# Shaping an antibody against bacterial HPr

A proline, set between a glycine and a run of acidic residues, marks a surface loop of the bacterial phosphocarrier protein HPr. What should an antibody Fv offer such a surface?

Target sequence: MIKTQIKIINKLGLHARASAKFVSTAARFQSHIDVTKDSQTVNGKSIMGVMMLAANKGSELTLEIDGPDEEAMNEALVQLINNYFGEGE

Starting Fv: VH: QVQLVQSGAEVKKPGASVKVSCKASGYTFTDNNIHWVRQAPGQGLEWMGYINPKRGRTSYHQNFKDRVTMTRDTSISTAYMELSRLRSDDTAVYYCARWGSVTKNNPLFDIWGQGTTVTVSS VL: DIVMSQSPSSLSASVGDRVTITCKSSQSLDTLDGLKSLLAWYQQKPGKSPKLLIYWASTRASGVPDRFSGSGSGTDFTLTISSLQPEDFATYYCQQYASGETFGQGTKLEIK

All structures and binding effects here are computed estimates, and none has been checked by experiment. The prefixes H: and L: mark the antibody's heavy and light chains, unprefixed residues belong to HPr, and numbering is sequential along each chain. Each round modifies the parent sequence, the best design so far.

## Round 1: L:Leu38Glu/L:Gly100Arg

Problem: The starting Fv has no reliable pose, so its contacts are unknown. What happens when CDR-L1 gains an acid and CDR-L3 a base?

Solution: Predicted affinity falls, and both changes are dropped. The pose remains uncertain, offering no structural explanation.

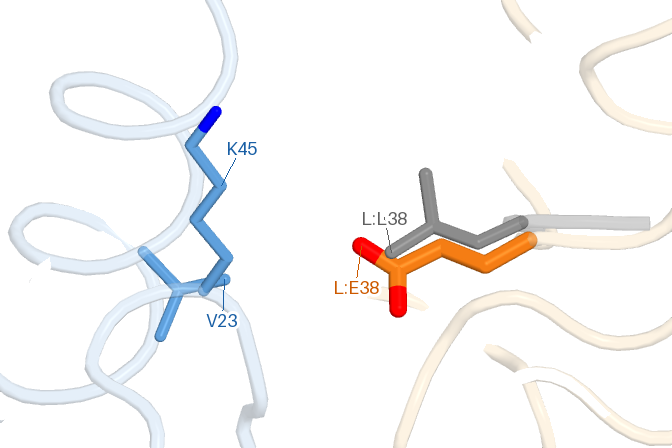
L:Leu38Glu is shown with Val23 and Lys45, the old binder laid onto the new pose, with the old side chain gray, the new orange and target residues blue. The close-ups each come from a single predicted structure, whose polar contacts are dashed; only those that persist from model to model count as bonds in the text.

## Round 2: L:Tyr97His

Problem: L:Tyr97, in CDR-L3, has no established partner. How does a smaller, more polar ring fare?

Solution: The variant ranks lower, so tyrosine stays. Neither model is settled enough to say why.

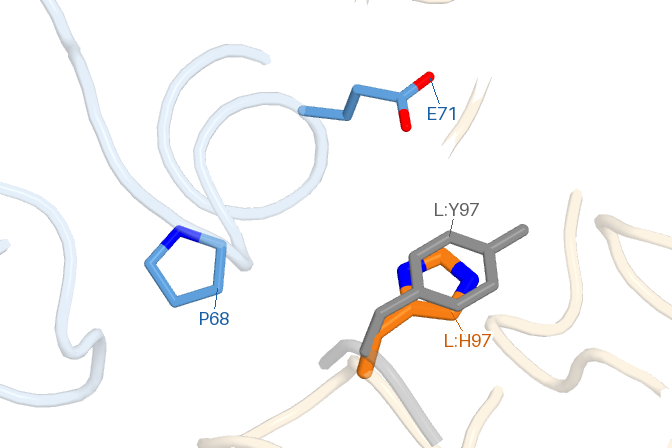
L:Tyr97His is overlaid near Pro68 and Glu71.

## Round 3: H:Arg57Lys

Problem: The contacts of H:Arg57, in CDR-H2, are also unresolved. Does it matter which side chain supplies its positive charge?

Solution: Predicted binding is essentially unchanged, and no clear pose emerges. The parent sequence keeps arginine.

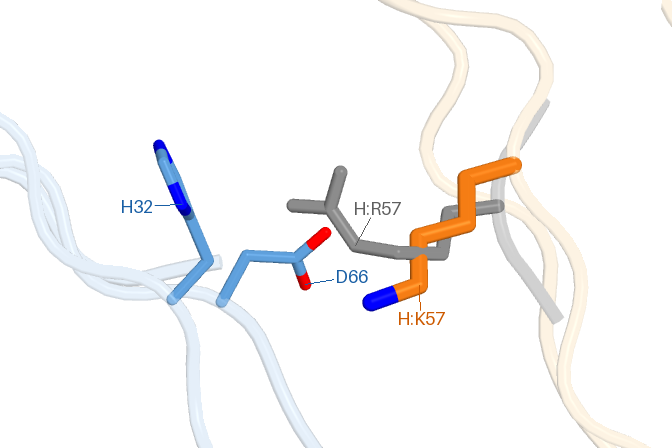
H:Arg57Lys appears with His32 and Asp66.

## Round 4: H:Thr30Asn/H:Asn33Asp/H:Asn52Arg/L:Tyr97Asp

Problem: With no known contacts to go on, what do you expect from an amide, two acids and a base across three loops?

Solution: This is a poorer predicted binder and is set aside. It cannot be placed reliably, and no single change can be blamed.

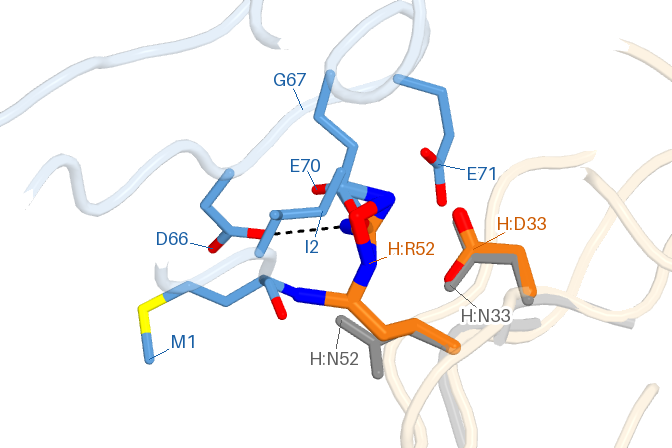
H:Asn52Arg and H:Asn33Asp are overlaid near Met1, Asp66 and Glu70.

## Round 5: L:Gly100Tyr

Problem: L:Gly100, in CDR-L3, has no defined contact. What if this flexible residue becomes a large aromatic one?

Solution: Predicted affinity rises, and the variant becomes the parent sequence. A well-defined pose appears, in which L:Tyr100 rests against Pro68 and the two share a backbone hydrogen bond. That bond needs no side chain, so the ring may help by adding packing or steadying the loop.

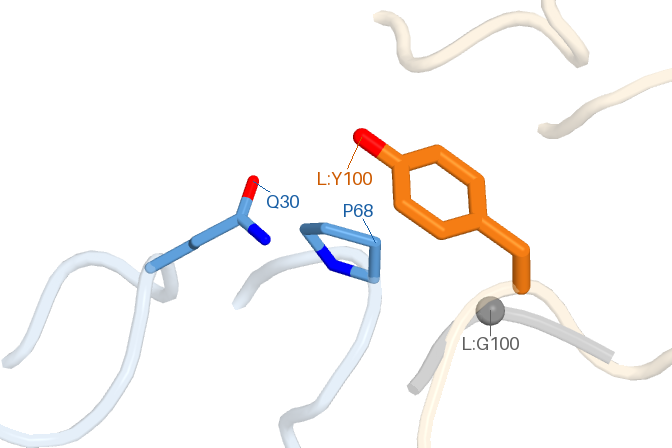
L:Gly100Tyr appears with Gln30 and Pro68.

## Round 6: H:Arg55Lys/L:Tyr100Gly

Problem: H:Arg55, in CDR-H2, forms a salt bridge with Glu64, while L:Tyr100 lies against Pro68. What follows from shortening both?

Solution: Predicted binding is about the same, and the parent sequence stands. H:Lys55 only grazes Asp34, L:Gly100 keeps the backbone bond to Pro68, and L:Trp56 now meets Glu75. That added packing may offset the losses, and the tyrosine appears dispensable in this setting.

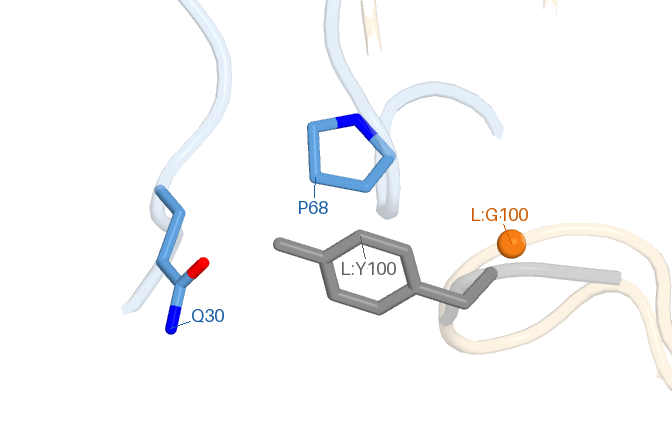
L:Tyr100Gly is drawn with Gln30 and Pro68.

## Round 7: H:Asn33Met/H:Tyr50Leu/H:Trp99Asn/H:Ser101Arg

Problem: H:Asn33, in CDR-H1, hydrogen-bonds to Asp66 and the Met1 backbone, and H:Tyr50, in CDR-H2, to the Gly67 backbone. In CDR-H3, H:Trp99 bonds to Glu71 and H:Ser101 touches Ile2. How does replacing all four turn out?

Solution: Predicted affinity falls sharply, and none is kept. The model loses its defined pose, plausibly because several hydrogen-bonding groups are removed or displaced together.

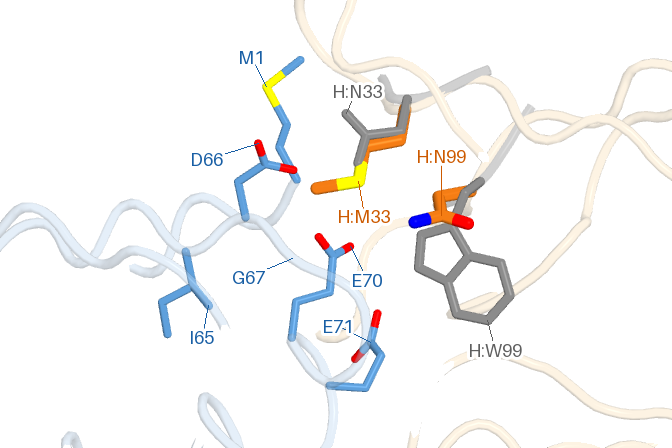
H:Asn33Met and H:Trp99Asn are laid onto the earlier pose near Met1, Asp66 and Glu71.

## Round 8: H:Asn33Arg/H:Val102His

Problem: H:Asn33 bonds to acidic Asp66, and H:Val102, in CDR-H3, brushes Glu71. How do arginine and histidine fare opposite these acids?

Solution: The pair is computed to be strongly unfavorable and is discarded. No dependable pose remains. Arginine may be too long despite its complementary charge, though histidine could also contribute.

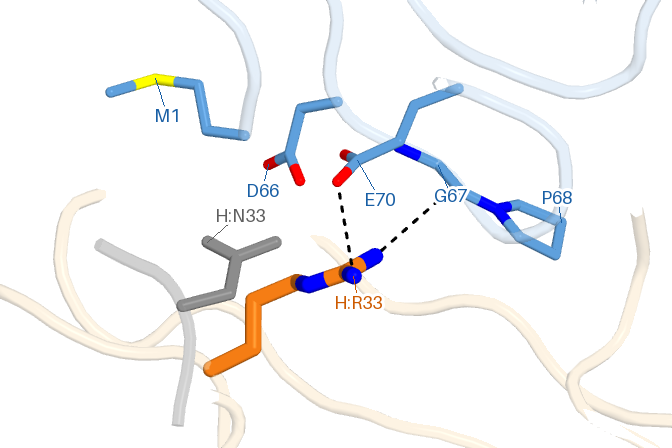
H:Asn33Arg appears with Met1, Asp66 and Glu70.

## Round 9: H:Asn52Ile

Problem: H:Asn52, in CDR-H2, sits against Met1 and Asp66 and hydrogen-bonds to the latter. What does a hydrophobic residue of similar size do?

Solution: Predicted binding is greatly reduced, so asparagine stays. The pose becomes uncertain. Isoleucine's branched side chain cannot donate a hydrogen bond, and it probably leaves the Asp66 carboxylate short of a partner.

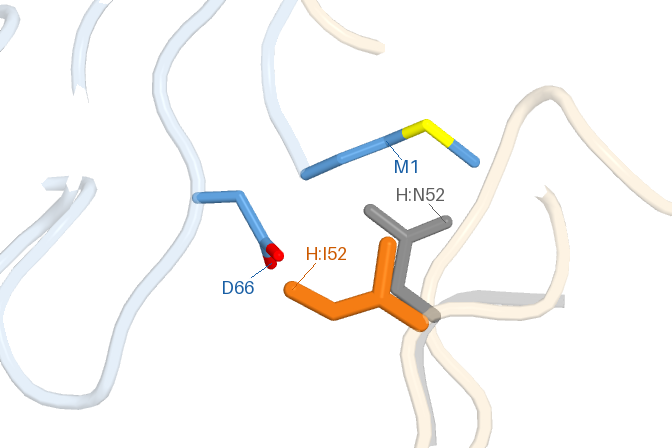
H:Asn52Ile is laid onto the earlier pose beside Met1 and Asp66.

## Round 10: H:Asn33Tyr/H:Pro53Val/L:Leu38Trp/L:Ala98Tyr

Problem: H:Asn33 links Met1 and Asp66, H:Pro53 touches Met1, L:Leu38 lies against Glu71 and Ala72, and L:Ala98 skims Pro68, Asp69 and Ala72. What comes of three aromatic side chains and a valine?

Solution: The variant ranks far lower and is dropped. Its placement is unresolved. Crowding and the loss of asparagine's bonds are plausible causes that this round cannot separate.

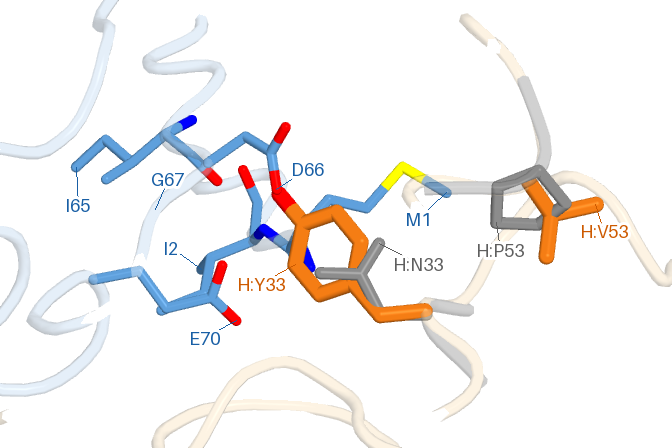
H:Asn33Tyr and H:Pro53Val are laid onto the earlier pose near Met1, Ile2 and Asp66.

## Round 11: H:Phe109Leu/L:Tyr100Gly

Problem: H:Phe109, in CDR-H3, makes no lasting contact with HPr, whereas L:Tyr100 meets Pro68. What happens without these two rings?

Solution: Predicted affinity falls steeply, leaving the parent sequence in place. The complex no longer has a clear arrangement. Since glycine is tolerated in round 6, suspicion falls on losing H:Phe109, which may support the loop from within, although that change is not tested alone.

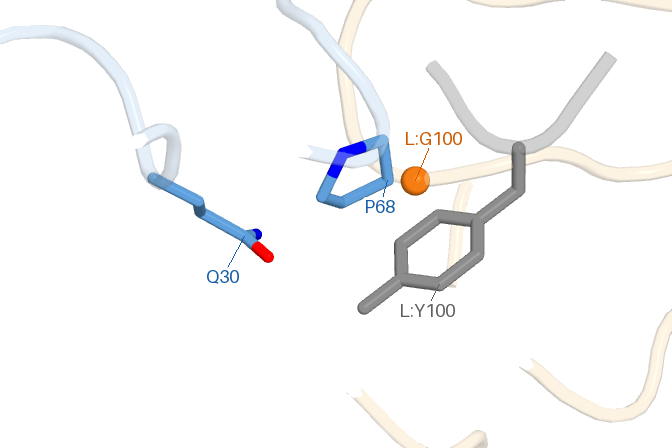
L:Tyr100Gly is shown beside Gln30 and Pro68.

## Round 12: H:Arg57Gly/L:Tyr100Gly

Problem: H:Arg57 lies along His32 and forms a salt bridge with Asp66, and L:Tyr100 still contacts Pro68. What if both become glycine?

Solution: Predicted binding is reduced, and neither change is kept. L:Gly100 retains its backbone bond, but H:Gly57 has no steady partner. H:Pro53 leaves Met1, while H:Lys104 gains a bond to the Lys3 backbone. The missing arginine contacts are a likely cost.

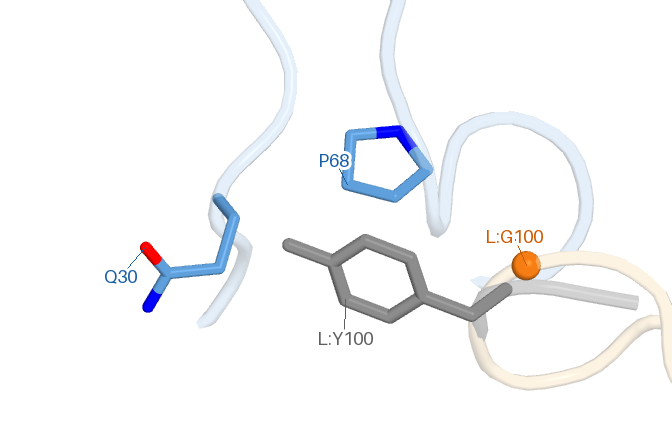
L:Tyr100Gly is pictured with Gln30 and Pro68.

## Round 13: H:Asn33Trp

Problem: H:Asn33 nestles against Met1 and bonds to both its backbone and Asp66. How does tryptophan, with a broad ring and its own hydrogen-bond donor, compare?

Solution: It makes a much poorer predicted binder, so asparagine remains. No trustworthy pose is found. This isolated change suggests a tight space suited to a small amide, consistent with the other variants that replace H:Asn33.

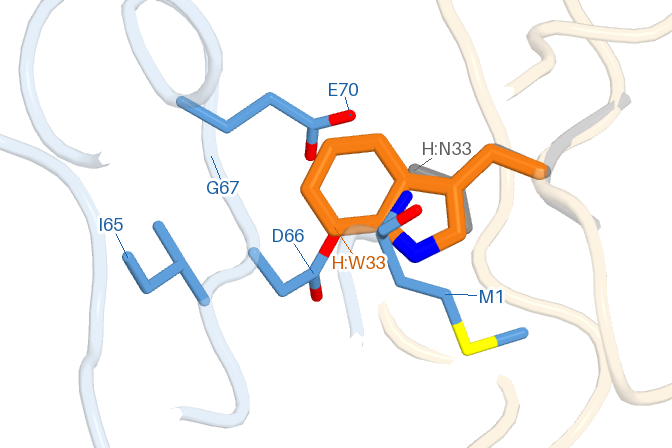
H:Asn33Trp is laid onto the earlier pose near Met1, Asp66 and Gly67.

## Round 14: H:Tyr50His/L:Leu38Tyr

Problem: H:Tyr50 touches Gly67 and bonds to its backbone, while L:Leu38 meets Glu71 and Ala72 on the adjoining helix. What results from shrinking one and enlarging the other?

Solution: Predicted binding is improved, and both changes enter the parent sequence. H:His50 rests against Gly67 and Pro68 without the old bond. L:Tyr38 preserves leucine's packing and adds a hydrogen bond to Glu75. Nearby, L:Leu32 leaves Phe29 for Glu75 and Gln79, bonding to Glu75 through its backbone. L:Lys36 loses contact with Glu75, and H:Asn33 loses its Met1 bond. A closer fit along the helix may explain the gain, but neither change is isolated.

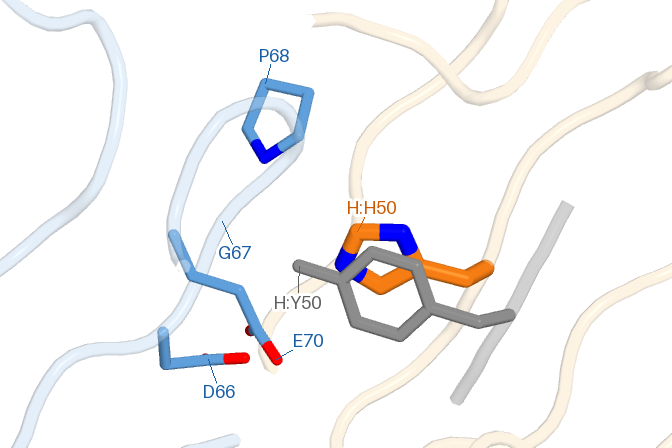
H:Tyr50His appears with Asp66, Gly67, Pro68 and Glu70.

## Round 15: H:Arg55Lys/L:Tyr97Asn/L:Tyr100Gly/L:Glu101Leu

Problem: H:Arg55 now only skims Asp34 and Glu64. In CDR-L3, L:Tyr97 grazes Glu71, L:Tyr100 packs against and bonds to Pro68, and L:Glu101 scarcely reaches that proline. What do these four changes do together?

Solution: Predicted affinity rises substantially, and all four are kept. The pose shifts, and H:Lys55 forms a salt bridge with Asp34. L:Asn97 bonds to the Pro68 backbone, and the L:Gly100 backbone bonds to Asp69. L:Leu101, H:His35 and the framework residue H:Trp47 gather around Pro68, while H:Ser59 leaves it and CDR-H3 loses two hydrogen bonds to Glu71. Exchanging an acid for leucine plausibly suits a nonpolar ring amid negative charges, and the smaller neighbors may make room, but the credit belongs to the set.

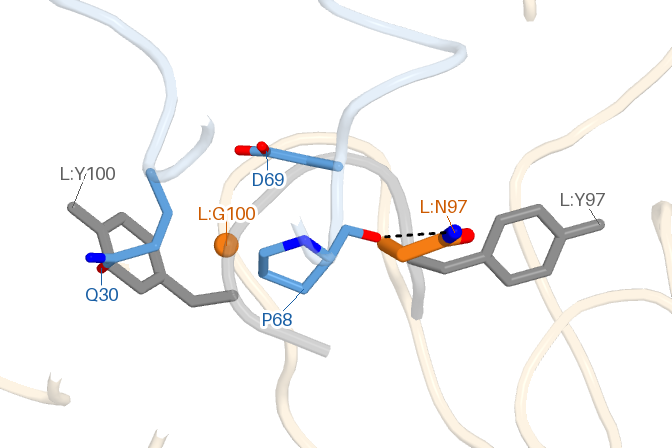
L:Tyr100Gly and L:Tyr97Asn are overlaid near Gln30, Pro68 and Asp69.

## The resulting design

The best predicted binder is the round 15 variant, which ranks far higher than the start. It carries H:Tyr50His/H:Arg55Lys/L:Leu38Tyr/L:Tyr97Asn/L:Glu101Leu, with L:Gly100 back as it began.

Final Fv: VH: QVQLVQSGAEVKKPGASVKVSCKASGYTFTDNNIHWVRQAPGQGLEWMGHINPKKGRTSYHQNFKDRVTMTRDTSISTAYMELSRLRSDDTAVYYCARWGSVTKNNPLFDIWGQGTTVTVSS VL: DIVMSQSPSSLSASVGDRVTITCKSSQSLDTLDGLKSYLAWYQQKPGKSPKLLIYWASTRASGVPDRFSGSGSGTDFTLTISSLQPEDFATYYCQQNASGLTFGQGTKLEIK

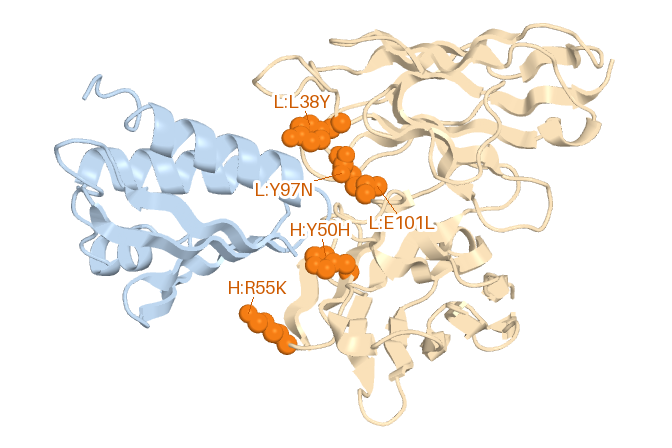
The whole complex shows HPr in pale blue and the Fv in pale orange, with side chains that differ from the start as orange spheres.

## What does HPr want from a binder?

The predictions favor nonpolar packing around Pro68 and hydrogen-bond donors for the surrounding acids. L:Leu101, H:His35, H:Trp47 and H:Trp99 enclose the proline, while compact L:Asn97 and L:Gly100 bond to its loop. H:Trp99 also bonds to Glu70.

At Asp66, the models prefer the small amides H:Asn33 and H:Asn52, each supported by a single-change comparison. The basic H:Lys55 and H:Arg57 pair with Asp34, and along the helix L:Tyr38 and L:Leu32 combine packing with bonds to Glu75. Those preferences are less certain, because they rest largely on modeled contacts and grouped changes.

The predictions argue against bulk in place of H:Asn33, a hydrophobic substitute for H:Asn52 and, more tentatively, removing the H:Arg57 side chain or trimming H:Phe109, which may matter without touching HPr.